# Shaping an antibody against a Pirellulales protein

An arginine, with its long, positively charged side chain, sits on a strand within the site studied here. The target is a carboxypeptidase regulatory-like domain-containing protein from Pirellulales, possibly just one domain of it, and the binder is an antibody Fv. All structures and outcomes here are computed predictions, and none comes from an assay.

Target: MNLECCKTRSVSGPIRRHGVGLLGTALLSVSLVGCAEAKPERTPVFPAKGIITFKGEPISGALVALHPKAPIAGTPNPRANVEKDGAFKVSTYVTADGAPEGDYTVTVLWYKPIKNGPDIVSGPNVIPAKYANPNTSDLVVSIKPGENDLPAIAL

Starting design: VH: QVQLRESGPGLVKPSQTLSLTCTVSGDFSVTSGFYWNWIRQRPGRGLEWIGYISSSGSTKYNPSLRSRIAISLETAKNQLSLRLSSVSAADTAIYYCARPMGGDSDQPLQRVFDFWGQGTLVTVSS VL: DIQMTQSPSSLSASVGDRVTITCRASHNVGDNLNWYQQKPGKAPKLLIYATLMRHSGVPSRFSGSGSRTDFTLTISSLQPEDFAAYYCQQGESYPLTFGQGTRLEIK

A model of the two together, with the target as the first chain:
Amino acid sequence: MNLECCKTRSVSGPIRRHGVGLLGTALLSVSLVGCAEAKPERTPVFPAKGIITFKGEPISGALVALHPKAPIAGTPNPRANVEKDGAFKVSTYVTADGAPEGDYTVTVLWYKPIKNGPDIVSGPNVIPAKYANPNTSDLVVSIKPGENDLPAIAL
Amino acid sequence: QVQLRESGPGLVKPSQTLSLTCTVSGDFSVTSGFYWNWIRQRPGRGLEWIGYISSSGSTKYNPSLRSRIAISLETAKNQLSLRLSSVSAADTAIYYCARPMGGDSDQPLQRVFDFWGQGTLVTVSS
Amino acid sequence: DIQMTQSPSSLSASVGDRVTITCRASHNVGDNLNWYQQKPGKAPKLLIYATLMRHSGVPSRFSGSGSRTDFTLTISSLQPEDFAAYYCQQGESYPLTFGQGTRLEIK
């Protein structure tokens, strides 16, 4: 919400005014009226997409999660829902915004949907347990600045 | 189809014990590795998590109610139950049983509830 | 306990409107923030989990965003069936806690 703070520069210091070509500073600090307290900045994210299959089939509705090998406190783990064709786009703060730069262990869960009258509820996970836990999964990806087309994941 | 259905008396007198049962029907079992939860909704107060029981019988309760709650499994009937002792008017609520999306090995998703019973109203009144 | 505060408490809107509901946590909950819809006489229905993940069968007009303590549910083009109560819920720590709710009503 407060991303618009600091629209004017404020700097404390000897703004003596003075003519052109002279540095002056103290007045600029008074212009930070909107920057009384800054919220923690979001970690920069970069677009990331991939394709996943299980036993040769797309797994629509599966959950893909990226667990950073070097976690930053307060930064959410990037994640994605798998689409009908097996494609996924990674989201961290908003849909399809991508993931922070870094290396990740990938987990995959598929709580296969069960029709329940007019509702849908999740069934048990059908992906082998090895891939459901970041401490046992051997799936890895790296995110770099720019566009990230991740290697295909075939389970 | 799979359903959760709460049952029990609709009216309980103050200072008595409220007892509810949640029956799981269909292909799901109360021993299937999910944590089974009770959640209530008091008039004008929104939703309140009461507690859970794991498939192995381990429990966790909301500290605000812990001294008065007992949650148990009845595996032969595929049921879980809630007992809440020493009730007052403040315990008047709709009581829901709920199952999370994830099982006991998926800690964040075991706290996300996608499977709810229809709810049962319990009124505590003289 | 982590307290969850929703804004607004009630909201009037018309079919087709874009609606935004916010949820603020008293402590950092990471991305462990879920949204539920509840219609009169019905149990809550999961809409969104992990801040932005739509549950199966939830229309794409519902979206979530946020992190840490500040979260938003957005309905991009309101439909007649969307008039309901909405609740956020944190899953970071026990006891699990819910926001007080937002009633979305026909204008």

Numbering runs sequentially along each chain. Binder residues are marked heavy or light, and all others belong to the target. At the outset, light CDR-L1 and CDR-L2 meet target R79 and its surroundings, while heavy CDR-H3 lies against Y111 and S122. Each round is compared with the working design, the best so far.

## Round 1

What does heavy L109F + light Y49D do, in CDR-H3 and the framework? The pair is predicted to impair binding severely. Heavy L109 lay against target Y111 and light Y49 grazed N81, but the variant has no reliable pose. Added bulk, added charge or both could be responsible.

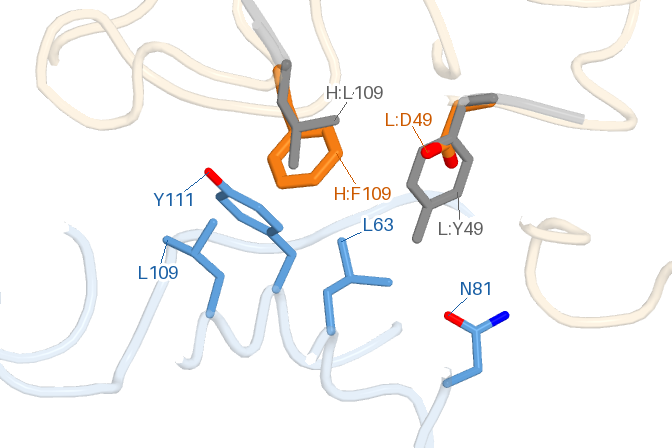
Heavy L109F + light Y49D near target L63, N81, L109 and Y111, with old side chains gray, new ones orange and target residues blue. The close-ups each come from a single predicted structure, whose polar contacts are dashed; a bond that most other predictions lack is treated as absent in the text.

## Round 2

How does light Y49I fare? It is expected to reduce affinity. The slight touch on target N81 disappears, and light R68 leaves P40. Such small contact changes do not fully explain the result.

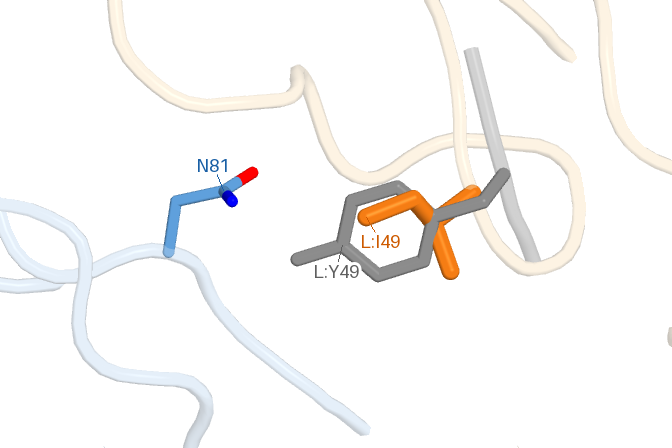
Light Y49I beside target N81.

## Round 3

What follows from heavy M101L + light L52F, in CDR-H3 and CDR-L2? The variant is far less likely to bind, by the model. Heavy M101 rested on target Y111, and light L52 nestled among R79, S91, Y93 and V94. Both stay hydrophobic but change shape, and without a dependable pose neither can be singled out.

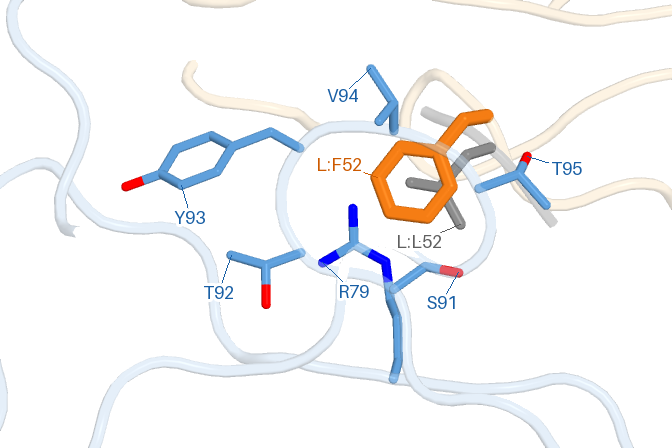
Light L52F with target R79 and S91 to T95.

## Round 4

What happens with heavy G102P in CDR-H3? This replacement is predicted to improve binding and joins the working design. Glycine only brushed target Y111, whereas proline packs against Y111, S122, G123 and P124 and hydrogen-bonds to Y111 through its backbone. Its ring probably stiffens the loop while adding contact surface.

Light H55 and S56 also reach I120. The losses are hydrogen bonds from heavy Q1 to G117 and heavy D106 to Y111, and light D70's salt bridge with K39.

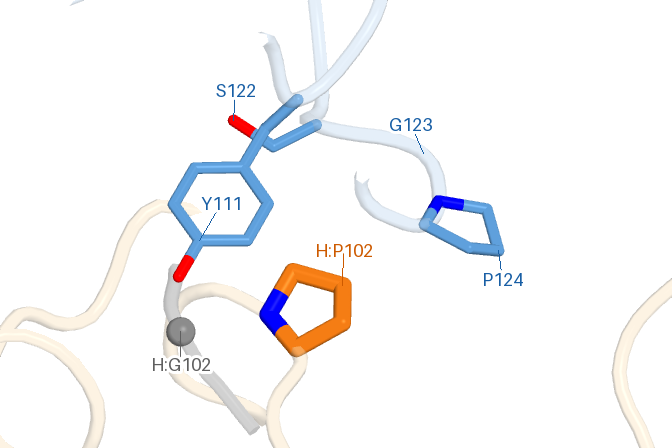
Heavy G102P with target Y111, S122, G123 and P124.

## Round 5

How do heavy D114L + light D31E, in CDR-H3 and CDR-L1, affect the design? They are expected to reduce affinity sharply. Heavy D114 hydrogen-bonded to the side chain and backbone of target S122, which leucine's side chain cannot do. Light D31 touched P76 and formed a salt bridge with R79, and glutamate moves that charge outward. No credible pose remains to separate the effects.

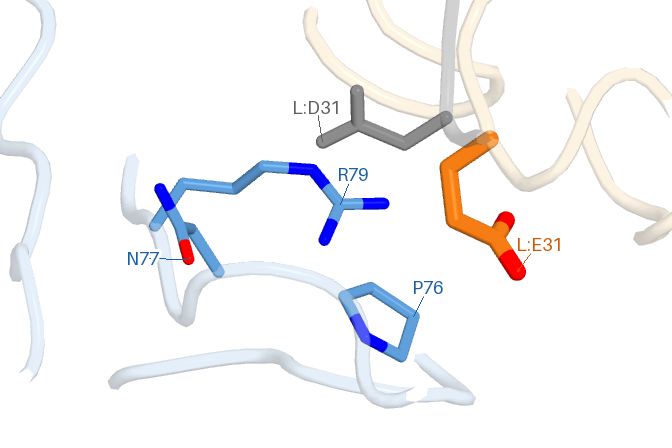
Light D31E near target P76, N77 and R79.

## Round 6

What about light Y49L? Predicted binding is essentially unchanged, and the working design keeps tyrosine. Light Y49 now rests on target L63, while leucine makes no lasting contact, suggesting that this packing is dispensable.

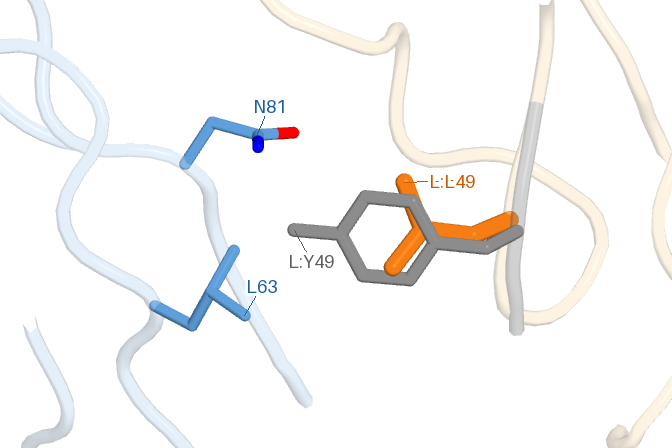
Light Y49L near target L63 and N81.

## Round 7

What does light L52A do? The model makes this variant much less likely to bind. Alanine gains a backbone hydrogen bond to target T95 but gives up the packing on R79, S91, Y93 and V94. Light D31 also stops packing on R79, and heavy P102 leaves G123 and P124. A methyl group seems too small to fill leucine's place.

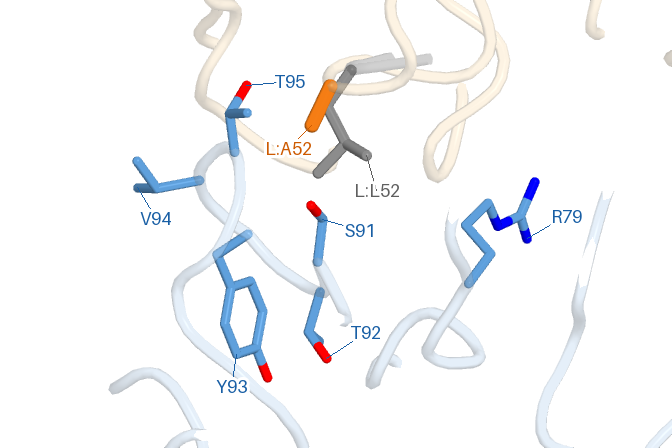
Light L52A with target R79 and S91 to T95.

## Round 8

How does heavy R99G in CDR-H3 turn out? It is predicted to impair binding greatly. Arginine's hydrogen bond to the target S122 backbone vanishes, heavy F28 leaves I114, and heavy P102 leaves G123 and P124. Light D70 regains its salt bridge with K39, to little avail. The arginine may both anchor and brace the loop.

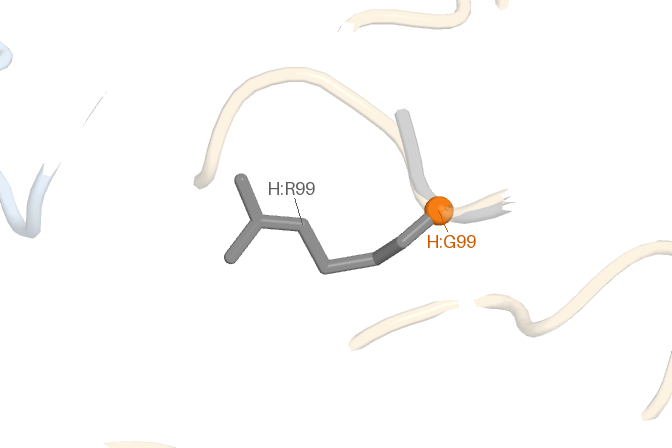
Heavy R99G, with the old binder laid onto the new pose and no target residue near enough to draw.

## Round 9

What comes of heavy D114E? Expected affinity stays about level, so aspartate remains. Glutamate preserves the hydrogen bonds to target S122 and adds packing on V121 and S122, suggesting that either acid serves.

Elsewhere, light D70 pairs with K39, but the like charge of light R24 also approaches it. Heavy P102 loses P124, light H55 loses I120 and light S56 loses P113.

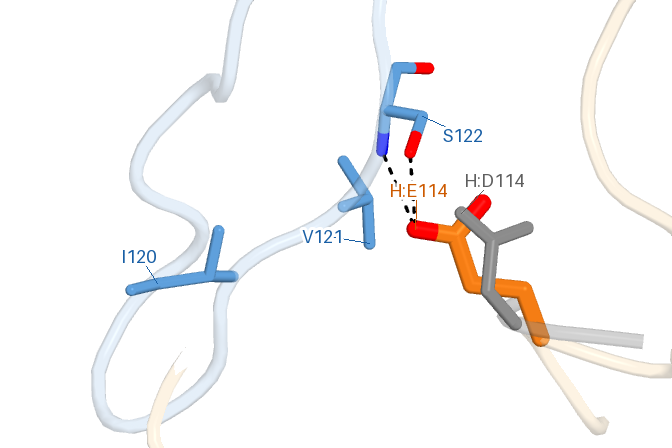
Heavy D114E with target I120, V121 and S122.

## Round 10

What is the effect of light L52R + R54Q in CDR-L2? Binding is predicted to suffer heavily. Light R54 held target N81 through its backbone, which glutamine could also do, while an arginine replacing light L52 would bring positive charge beside R79. Repulsion is plausible, but the paired replacements and uncertain pose leave the cause open.

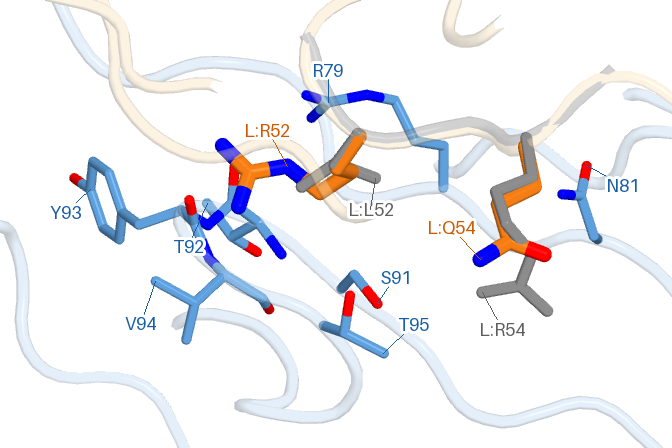
Light L52R + R54Q, laid onto the earlier design's pose, near target R79, N81 and S91 to T95.

## Round 11

How does light L52I compare? It is expected to reduce affinity. Isoleucine keeps target R79, S91 and V94 but misses Y93. Since it matches leucine in size, its branching nearer the backbone is the likely difficulty.

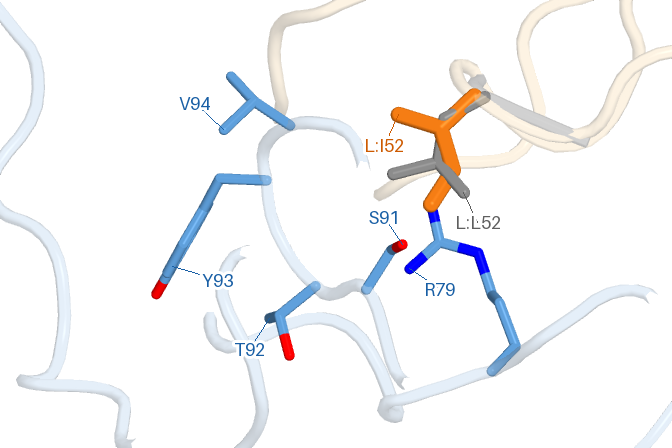
Light L52I with target R79 and S91 to V94.

## Round 12

What does light T51E in CDR-L2 bring? The design becomes less likely to bind, by the model. Threonine scarcely reached target R79, and glutamate forms a salt bridge with it. However, light G66 loses its backbone hydrogen bond with Y93, and light S67 its packing there. The new charge pair apparently costs more than it returns.

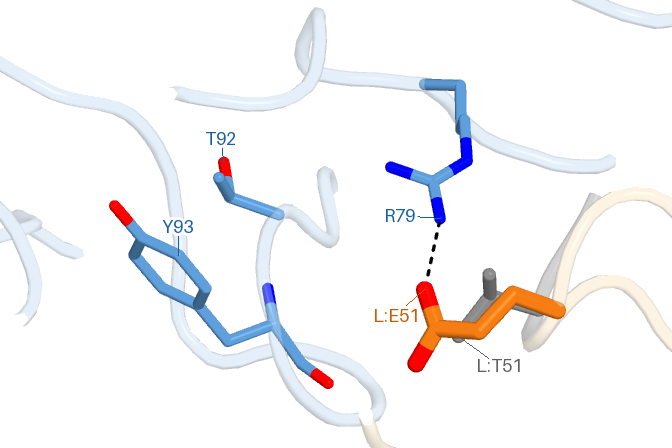
Light T51E near target R79, T92 and Y93.

## Round 13

How does heavy R99F + light Y49I perform? A large drop in affinity is expected. Neither new side chain holds the target steadily, so the heavy R99 bond to S122 and light Y49 packing on L63 are gone. Light L52 gains T92, but heavy P102 loses packing on S122, light D31 on P76 and light M53 on A80. Both replacements may contribute.

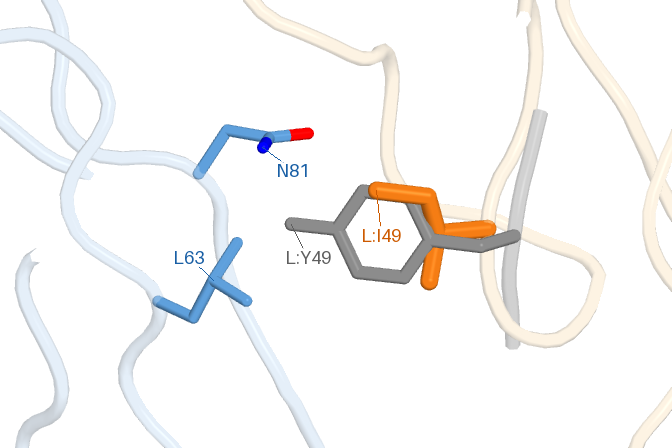
Light Y49I near target L63 and N81.

## Round 14

What does light Y49P do to the design? It is predicted to impair binding markedly. Contact with target L63 is lost, but that also happened with leucine and cannot explain the difference. Proline may distort the backbone leading into CDR-L2, and isoleucine's early branching may disturb it more mildly.

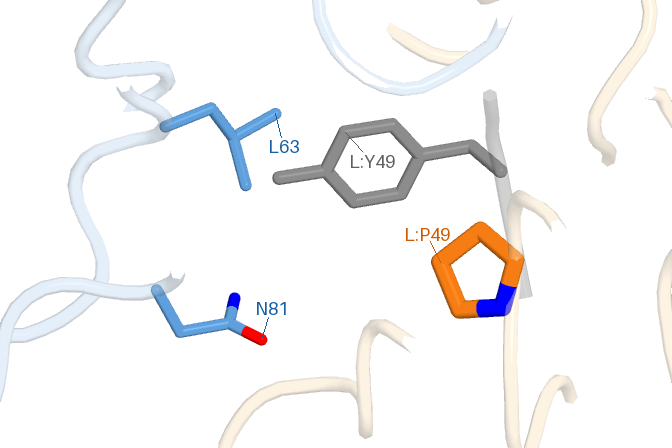
Light Y49P near target L63 and N81.

## Round 15

What happens with light L52F alone? By the model, binding becomes far less likely. The ring keeps target R79, S91 and Y93 and trades V94 for T92. Light G66 and S67 lose Y93, and light D31 loses P76, as though the extra bulk pushes neighbours away. This replacement could by itself account for round 3.

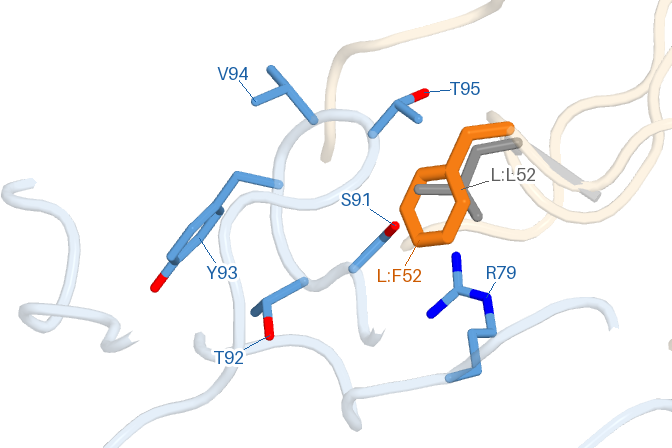
Light L52F with target R79 and S91 to T95.

## Round 16

What results from heavy F34D + D114G, in CDR-H1 and CDR-H3? Together they are expected to reduce affinity steeply. Heavy F34 only skimmed target P124, though its ring may support the antibody's own loops. Glycine removes the carboxylate that held S122. No trustworthy pose emerges, and the blame cannot be divided.

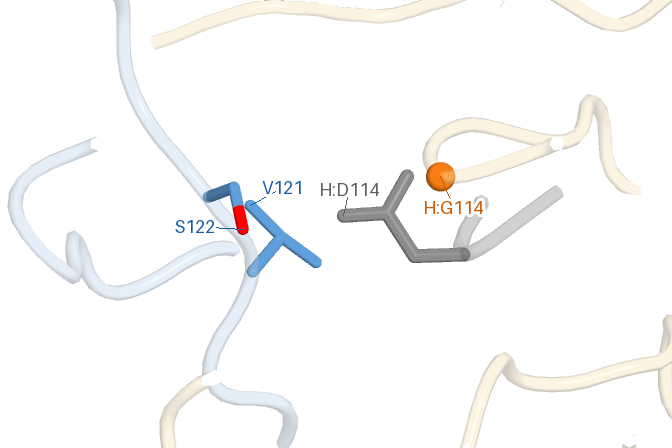
Heavy D114G near target V121 and S122.

## Round 17

How does light R54H + S56Y in CDR-L2 fare? The pair is expected to enhance affinity and enters the working design. Histidine keeps the backbone hydrogen bond to target N81. Tyrosine retains serine's packing on P113 and I120, extends to G61 and hydrogen-bonds to the Y111 backbone. Its long reach and hydroxyl offer a plausible explanation, though neither replacement is tested alone.

Heavy Q1 gains K115, heavy V2 moves from N116 to I114 and K115, and heavy P102 releases G123 and P124.

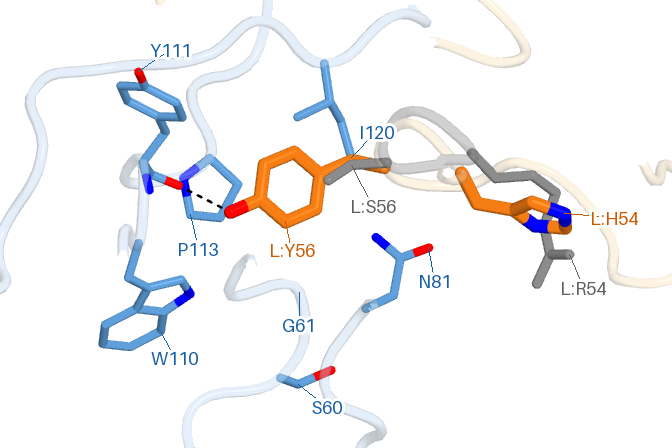
Light R54H + S56Y with target S60, G61, N81, W110, Y111, P113 and I120.

## What the target wants

The best design carries heavy G102P + light R54H + light S56Y. It is predicted to bind far better than the start, with a confidently modelled interface.

Final design: VH: QVQLRESGPGLVKPSQTLSLTCTVSGDFSVTSGFYWNWIRQRPGRGLEWIGYISSSGSTKYNPSLRSRIAISLETAKNQLSLRLSSVSAADTAIYYCARPMPGDSDQPLQRVFDFWGQGTLVTVSS VL: DIQMTQSPSSLSASVGDRVTITCRASHNVGDNLNWYQQKPGKAPKLLIYATLMHHYGVPSRFSGSGSRTDFTLTISSLQPEDFAAYYCQQGESYPLTFGQGTRLEIK

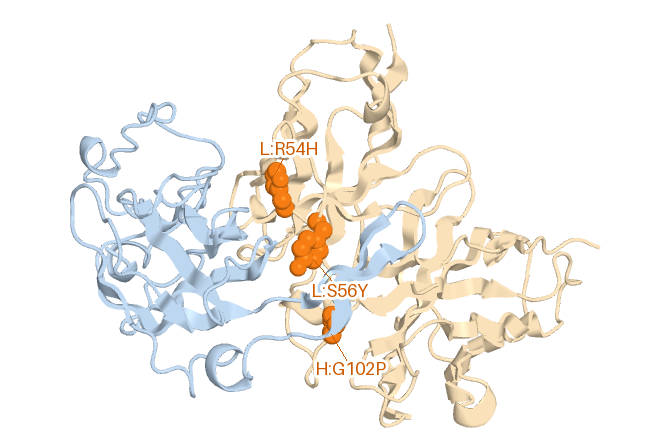
The final complex, with the target pale blue, the binder pale orange and side chains that differ from the start as orange spheres.

Around target R79, S91, Y93 and V94, the predictions favor leucine at light 52 over smaller, differently branched or aromatic side chains. Light D31 supplies the opposite charge to R79, while light A50, H54 and G66 make backbone hydrogen bonds to R79, N81 and Y93.

Around Y111 and S122, they favor proline at heavy 102, arginine at heavy 99 and an acid of either length at heavy 114. Tyrosine at light 56, together with histidine at light 54, is favored for reaching G61 and the Y111 backbone.

Light 49 accepts tyrosine or leucine in the model. The predictions argue against proline or isoleucine there, against stripping the side chain from heavy 99, and against a further salt bridge to R79 that sacrifices the hold on Y93.